Designing an antibody against a response regulator

The binder covers a surface of helices, loops and a little strand on a response regulator transcription factor from a Chthoniobacterales bacterium, reaching to the tail of a sequence that may be just one domain. Every structure and every change in binding described here comes from computation, not measurement.

Target: MRVLIADDERAFATTFADLLRSCGHEVVDVVFSGLDAIRSYHRHRPDVVLMDFNMARLNGLTACRNILSSDPAGRIIFLTGVSNAADLDPLLSGAIASLRKPIKVQELEDVLRNLQGGPAAPAQADGK

Starting antibody Fv: VH: QVQLKESGPGLVAPSQSLSITCTVSGFSLTSYNINWVRQPPEKGLEWLGMITNLGGTLYNSALKSRLSITKDNSKSQVFLKMNSLQTDDTARYYCAMPFGNPGFWYWGQGTLVTVSA VL: NIMMTQSPSSLAVSAGEKVTMSCKSSQSLLWEGGTINALAWYQQKPGQSPKLLIYWASTRASGVPDRFTGSGSGTDFTLTINSVQTEDLAVYYCHQALSGITFGGGTKLEIK

Co-folded model of the target and the binder:
Amino acid sequence: MRVLIADDERAFATTFADLLRSCGHEVVDVVFSGLDAIRSYHRHRPDVVLMDFNMARLNGLTACRNILSSDPAGRIIFLTGVSNAADLDPLLSGAIASLRKPIKVQELEDVLRNLQGGPAAPAQADGK
Amino acid sequence: QVQLKESGPGLVAPSQSLSITCTVSGFSLTSYNINWVRQPPEKGLEWLGMITNLGGTLYNSALKSRLSITKDNSKSQVFLKMNSLQTDDTARYYCAMPFGNPGFWYWGQGTLVTVSA
Amino acid sequence: NIMMTQSPSSLAVSAGEKVTMSCKSSQSLLWEGGTINALAWYQQKPGQSPKLLIYWASTRASGVPDRFTGSGSGTDFTLTINSVQTEDLAVYYCHQALSGITFGGGTKLEIK
């Protein structure tokens, strides 16, 4: 899986990049601002972006929306260090998920696998 | 495999509190957000609020003073509490969730709550 | 708070006809500096839970037939059913997702 990491917590970003690589993923770039996330997305066209919400200058939500405006098929997962704001919900942000850091690589892989299989048709129940 | 199922009291008297449970299966509440939506008989949909995977909440501003959404991750349950019920709170109450795309993809069947003396 | 107004409240058409229904918001639903509108459409058949049809104003959800088309931007949005089928009997709802969630009042579609 080709991964872009955008997180201004450099120690986390570089450590998690190394963990992803050790699990067989390619980290195409590690960036520390929303503006660099947008630029790197266009250059590398990753399979997924791991986006921090609280980045200086241009925050992760703004970067997410800019990427999706140019590529609606973009796959963005927010990683947040605290209880997330409701604004990161897929309904409001367009991101495919929002997860708490620290996160294990297996947990990330499980979320991606569940979403890549496509949603099963919802069970419909007679409510009346 | 993803399922949501609401359970509630059926009948409640005015001025009392409503408690409804959404039991989920096929996923972890630590990874997904749950929303509550209600529908009065023969009327439209009204969003009540959400609880995030990390326990953050957002409520419909018109109802915020009467609503509380909580969860128990280990039991795969989300709870809706509504205080000070009136007869116009009679509705089918749904839990619903997005799944990757920005829309409510999974819905429960809903549970009918009637508020009557 | 963003208000959503749907029109007409109901309509009846024959199978095979084209149907258009409107959803209007009190504020623009366009993401700041972007091209995406935070609007979704749902179908609710009698006795069933709602079903997602369209998100971001014009993107069809998985499994939704191509006769369903969403269009519009800003404050004015349209759901079009190009050739109505008998199974399309339902109430159709829009919602905004820019600031909290607000549903419109619905448009009931009947088949003659």

H: and L: mark the binder's heavy and light chains, each numbered sequentially, and unprefixed residues belong to the target.

1. With glutamate in place of H:Asn35 and aspartate in place of L:Gly100, is the design predicted to bind more strongly or more weakly than the start? Much more weakly. The original residues graze Leu91 and Leu92, respectively, and the variant has no reliable pose. Acids may be unwelcome beside these oily side chains, though neither swap is tested alone.

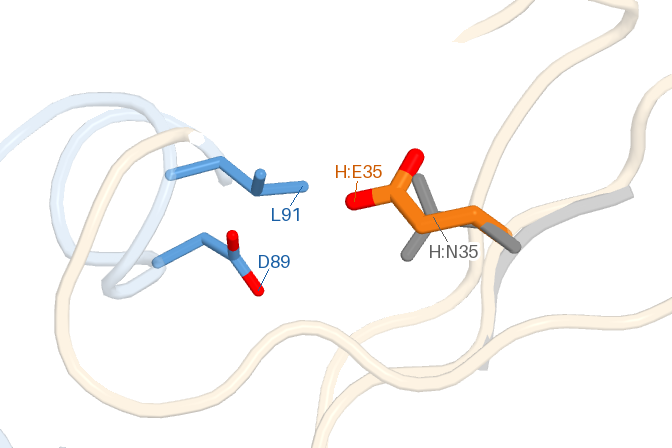
Glutamate (orange) in place of H:Asn35 (gray), overlaid on the earlier pose, with the target's Asp89 and Leu91 (blue). The close-ups each come from a single predicted structure, whose polar contacts are dashed; only those that persist from model to model count as bonds in the text.

2. What happens to predicted affinity with asparagine in place of H:Pro98 and valine in place of L:Thr35? It falls sharply. The proline rests against Pro90 and Leu91, and the threonine hydrogen-bonds to the backbone of Ser69. No dependable pose remains, perhaps because the CDR-H3 loop loses a rigid, nonpolar ring or because valine lacks a hydroxyl.

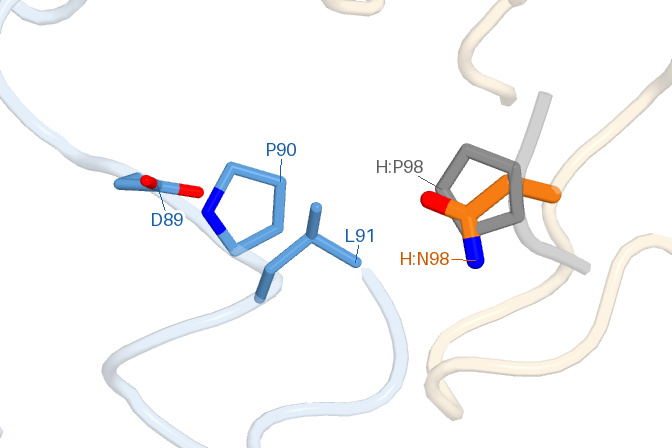
Asparagine in place of H:Pro98, with Asp89, Pro90 and Leu91.

3. How does modelled binding shift, if at all, with serine in place of L:Thr35? It hardly moves. Serine keeps the hydrogen bond to the Ser69 backbone, and L:Ala97 settles against Leu91. Threonine's methyl group seems dispensable, but the start remains the best design so far.

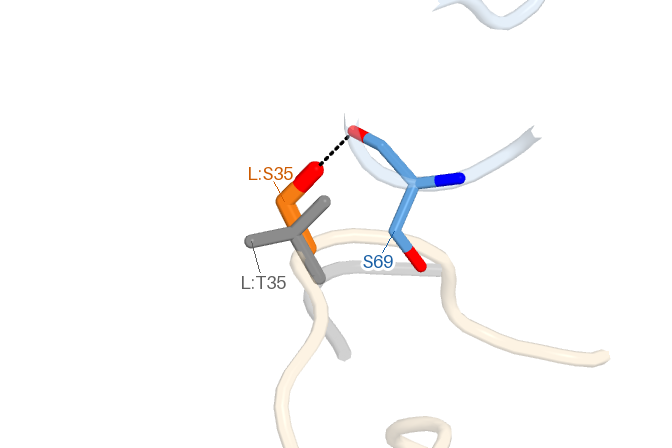
Serine in place of L:Thr35, with Ser69.

4. How do phenylalanine in place of H:Leu54 and threonine in place of H:Gly103 alter predicted recognition? It worsens greatly. The leucine lies against Ser83, Asn84 and Arg100, while the glycine skims Leu91. Both replacements add bulk, but without a credible pose, contacts cannot show which is responsible.

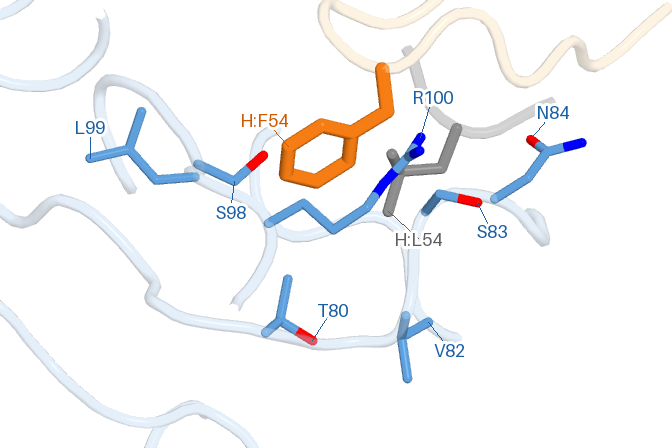
Phenylalanine in place of H:Leu54, with target residues including Ser83, Asn84 and Arg100.

5. Do threonine in place of H:Tyr106 and aspartate in place of L:Thr35 make a stronger or weaker predicted binder? A far weaker one. The tyrosine hydrogen-bonds to the Ala120 backbone and leans on Pro122 in the tail, and L:Thr35 bonds to the Ser69 backbone. The variant's placement is uncertain, and either the lost ring or the new charge could be the cause.

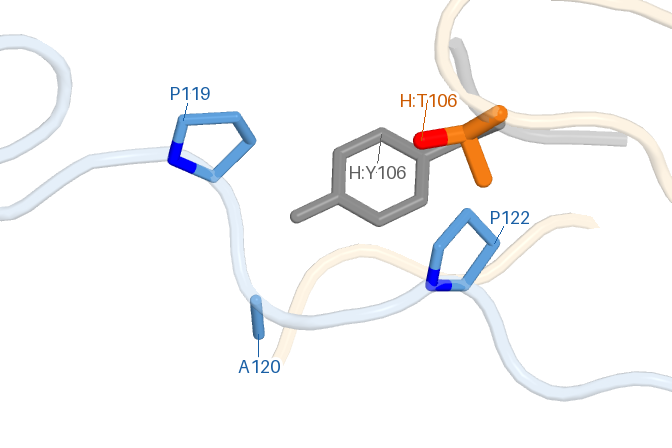
Threonine in place of H:Tyr106, overlaid on the earlier pose, with Pro119, Ala120 and Pro122.

6. What becomes of computed affinity with glutamine in place of H:Tyr32 and leucine in place of H:Tyr106? It holds about steady, and neither swap is kept. Glutamine brushes Leu115, as the tyrosine did, and leucine only grazes Pro119. Both H:Tyr106 and H:Trp105 lose their bonds to Ala120, while H:Phe99 gains contact with Gly118, suggesting that this grip on the tail is replaceable.

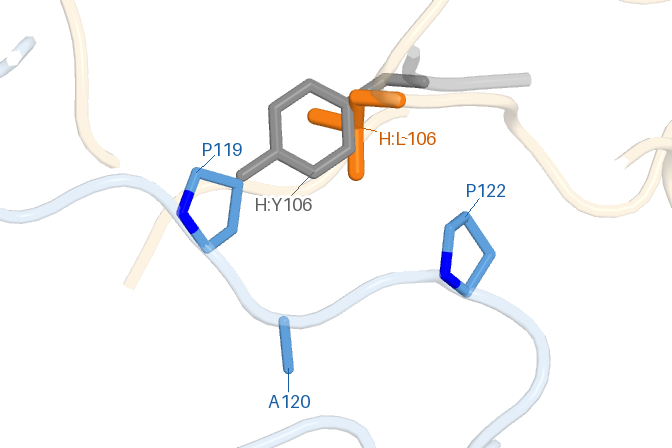
Leucine in place of H:Tyr106, with Pro119, Ala120 and Pro122.

7. Which way does predicted binding shift with tyrosine in place of H:Leu54? Upward, making this the best design so far. Where leucine only rests on Ser83, Asn84 and Arg100, tyrosine lies against Val82, Ser83, Ala85 and Arg100 and hydrogen-bonds to the backbone of Thr80, Leu99, Arg100 and Lys101. A ring tipped with a hydroxyl appears to suit this meeting of loop and strands.

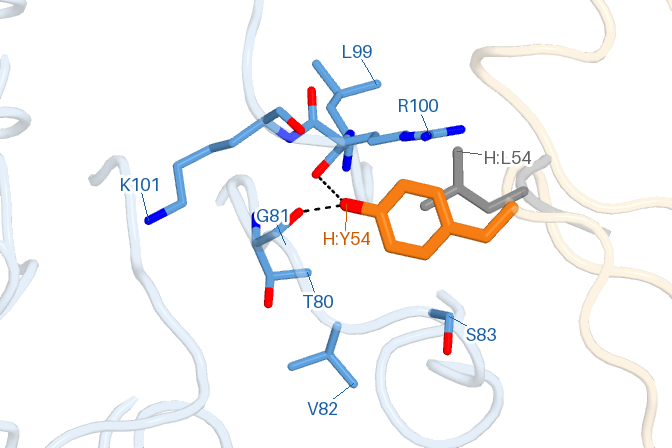
Tyrosine in place of H:Leu54, with target residues including Thr80, Val82, Leu99 and Arg100.

8. How does modelled recognition respond to arginine in place of H:Tyr106 and tyrosine in place of L:Ala97? It is far worse than in design 7. The original tyrosine holds Ala120 and Pro122, and the alanine just reaches Leu91 and Leu92. With no trustworthy pose, a charge by the tail and crowding by the leucines are both possible explanations.

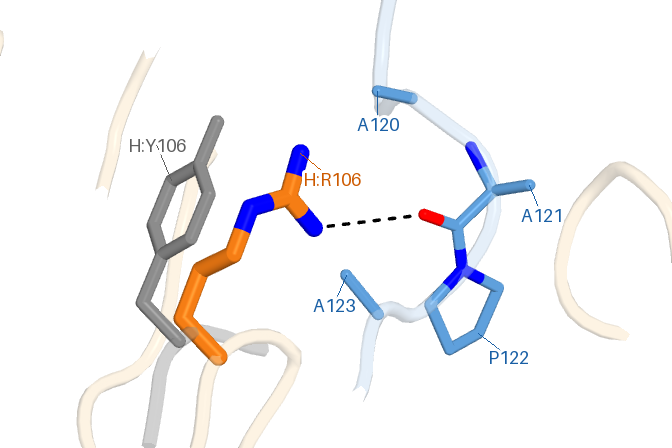
Arginine in place of H:Tyr106, with Ala120, Ala121, Pro122 and Ala123.

9. With histidine in place of L:Thr35 and valine in place of L:Gly100, is predicted binding stronger or weaker than in the best design so far? Weaker. Histidine touches Ser69 but drops the backbone hydrogen bond, and valine reaches Leu92 as faintly as glycine does. The lost bond may matter, as may the flexibility glycine gives its loop.

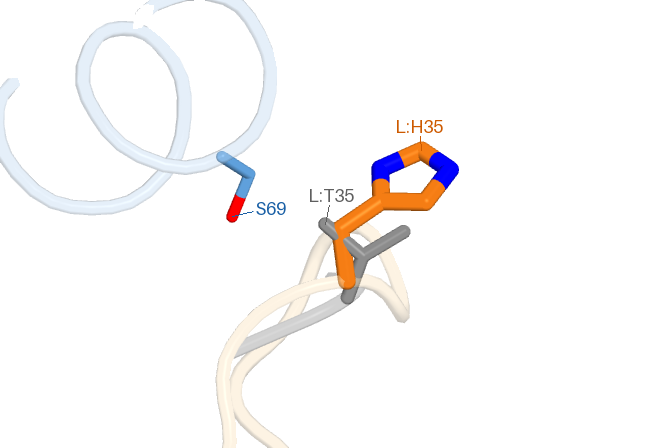
Histidine in place of L:Thr35, with Ser69.

10. What happens to expected affinity with aspartate in place of H:Asn53 and methionine in place of H:Phe104? It drops steeply, and the pose becomes unreliable. The asparagine hydrogen-bonds to the strand backbone at Ser98, and the phenylalanine presses on Leu91. Aspartate lacks the amide's hydrogen-bond donor and methionine the flat ring, so either loss could count.

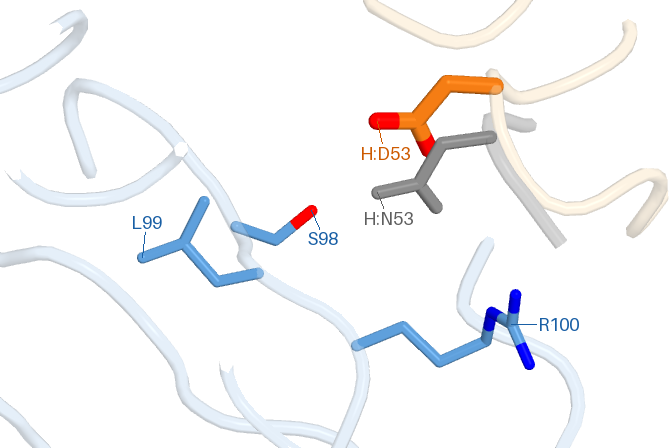
Aspartate in place of H:Asn53, with Ser98, Leu99 and Arg100.

11. Does computed binding shift with just tyrosine in place of L:Ala97? It shifts downward. The ring makes fuller contact with Leu91 than alanine does, and L:His95 joins it, but H:Pro98 loses Pro90 and Leu91. The tyrosine seems to displace existing packing. The decline is smaller than in design 8, implying that the arginine there adds harm.

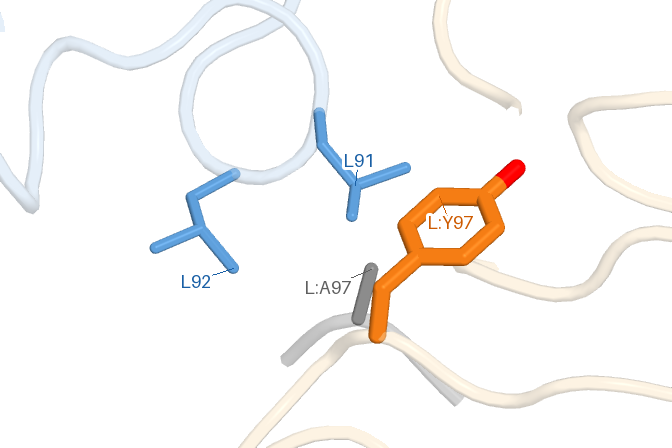
Tyrosine in place of L:Ala97, with Leu91 and Leu92.

12. How do tryptophan in place of H:Ser31 and tyrosine in place of L:Ala97 alter predicted recognition? It improves, and both swaps carry forward. Serine only skims Ser98, Leu99 and Val111, whereas tryptophan spreads over Asp110, Val111 and Asn114 on the last helix and hydrogen-bonds to Glu107. H:Gly26 and H:Tyr32 gain bonds to Asn114, though H:Pro98 loses Pro90 and H:Trp105 loses Ala120. L:Tyr97 again meets Leu91, but since it is a setback alone, the tryptophan probably drives the gain.

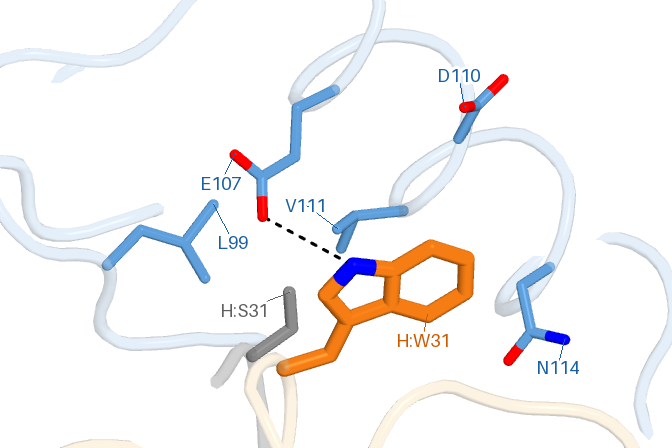
Tryptophan in place of H:Ser31, with Leu99, Glu107, Asp110, Val111 and Asn114.

13. Do serine in place of H:Gly56 and glutamate in place of L:Leu98 give a stronger or weaker predicted binder than design 12? A stronger one, now the best design so far. Neither original residue has a steady contact. Glutamate forms a salt bridge with Arg65, while serine grazes Ser83 and Ala85. Nearby, H:Thr52 meets Ala85 and H:Tyr54 gains a bond to Ser98. The charge pairing is a plausible cause, but the swaps are not tested apart.

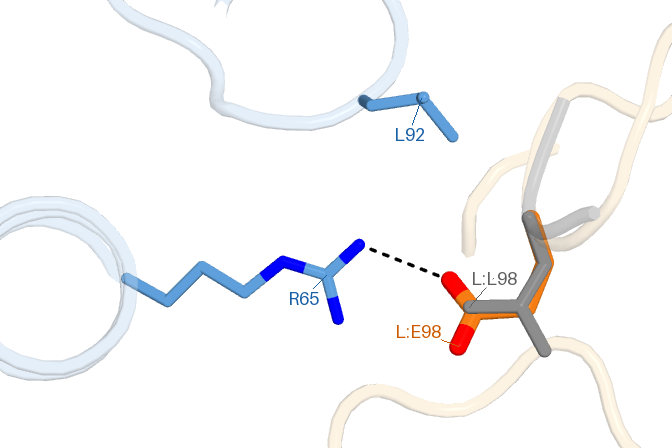
Glutamate in place of L:Leu98, with Arg65 and Leu92.

14. What happens to modelled affinity with tyrosine in place of L:Gly34 and phenylalanine in place of L:Tyr97? It falls a long way. The new tyrosine covers Arg65, Asn66 and Ser69, where glycine only brushes Ser69, and phenylalanine loosens the contact with Leu91. The binder moves, breaking the bond from H:Trp31 to Glu107, so added bulk on one side may cost contacts on the other.

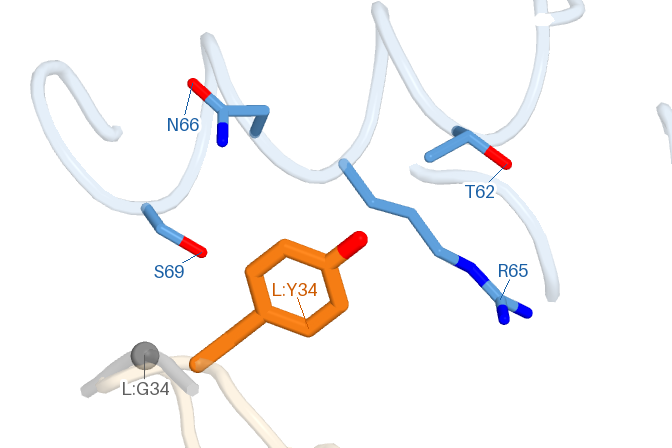
Tyrosine in place of L:Gly34, with Thr62, Arg65, Asn66 and Ser69.

15. How does predicted binding shift with isoleucine in place of H:Tyr32 and valine in place of L:Ile36? Sharply downward, leaving no convincing pose. The tyrosine bonds to Asn114 and lies on Leu115, and L:Ile36 touches Leu68. Shortening either may hurt. Design 6 tolerates losing this tyrosine, but its bond to Asn114 has not yet formed there.

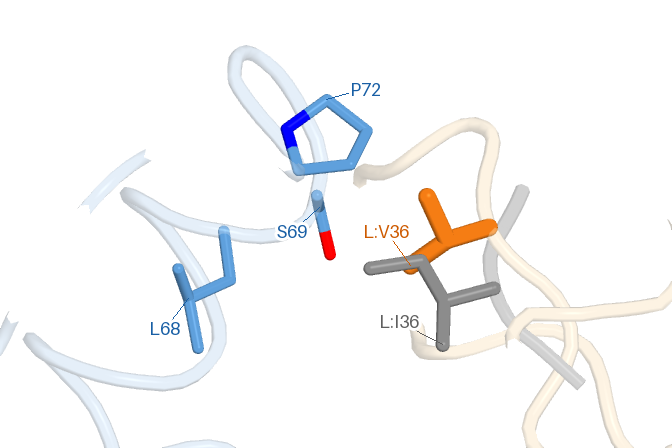
Valine in place of L:Ile36, with Leu68, Ser69 and Pro72.

16. How do phenylalanine in place of H:Asn33 and glutamate in place of L:Arg60 alter computed recognition? It worsens greatly. Phenylalanine contacts Leu88, Asp89 and Pro90 but gives up asparagine's hydrogen bond to Asp89, and H:Tyr54 loses Ser98. Covering an acid with a nonpolar ring is probably costly. Neither residue at L:60 holds the target, though an indirect effect remains possible.

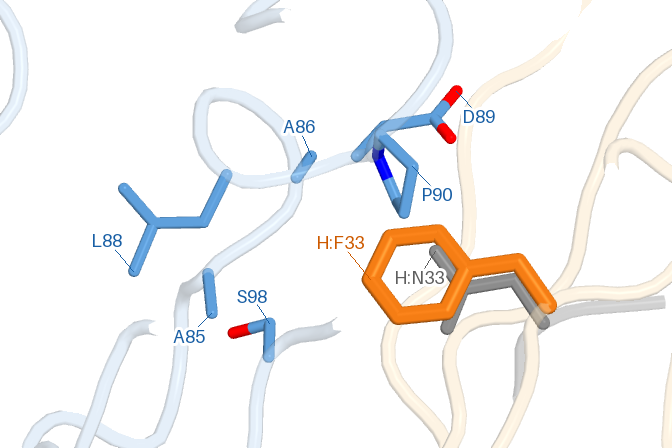
Phenylalanine in place of H:Asn33, with target residues including Leu88, Asp89 and Pro90.

Design 13 is the best overall, with a confidently modelled interface and predicted binding far above the start. Its changes are H:Trp31, H:Tyr54, H:Ser56, L:Tyr97 and L:Glu98.

Final sequence: VH: QVQLKESGPGLVAPSQSLSITCTVSGFSLTWYNINWVRQPPEKGLEWLGMITNYGSTLYNSALKSRLSITKDNSKSQVFLKMNSLQTDDTARYYCAMPFGNPGFWYWGQGTLVTVSA VL: NIMMTQSPSSLAVSAGEKVTMSCKSSQSLLWEGGTINALAWYQQKPGQSPKLLIYWASTRASGVPDRFTGSGSGTDFTLTINSVQTEDLAVYYCHQYESGITFGGGTKLEIK

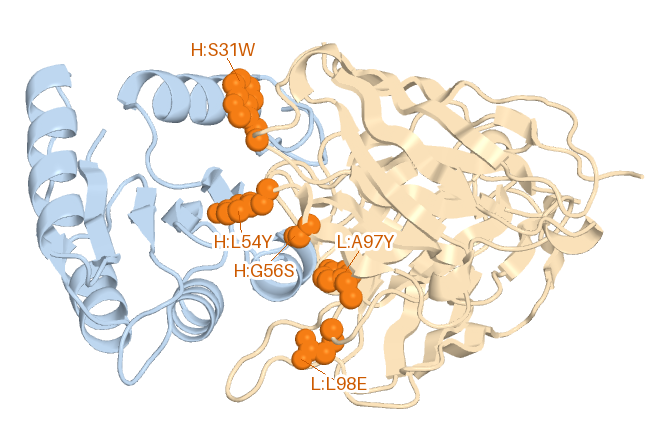
The final complex, with the target pale blue, the binder pale orange and the changed side chains as orange spheres.

What does this target want from a binder? The predictions favor large aromatics that also hydrogen-bond: tyrosine at H:54 against the strands at Thr80 and Ser98 to Arg100, and tryptophan at H:31, flanked by H:Tyr32, on the helix from Glu107 to Leu115. Less certainly, they favor an acid at L:98 facing Arg65, amides at H:33 and H:53 for Asp89 and the Ser98 backbone, and a small hydroxyl side chain at L:35. Nonpolar packing surrounds Leu91, through H:Pro98, H:Phe104 and L:Ile101, and Leu68, through L:Trp31, L:Ile36 and L:Trp56. At the tail, H:106 tolerates leucine.

The predictions argue against acids beside Leu91 and Leu92, extra bulk at L:34 or, by itself, at L:97, and trading hydrogen bonds for mere contact. Most of these cautions come from paired swaps, so the blame on any one residue is tentative.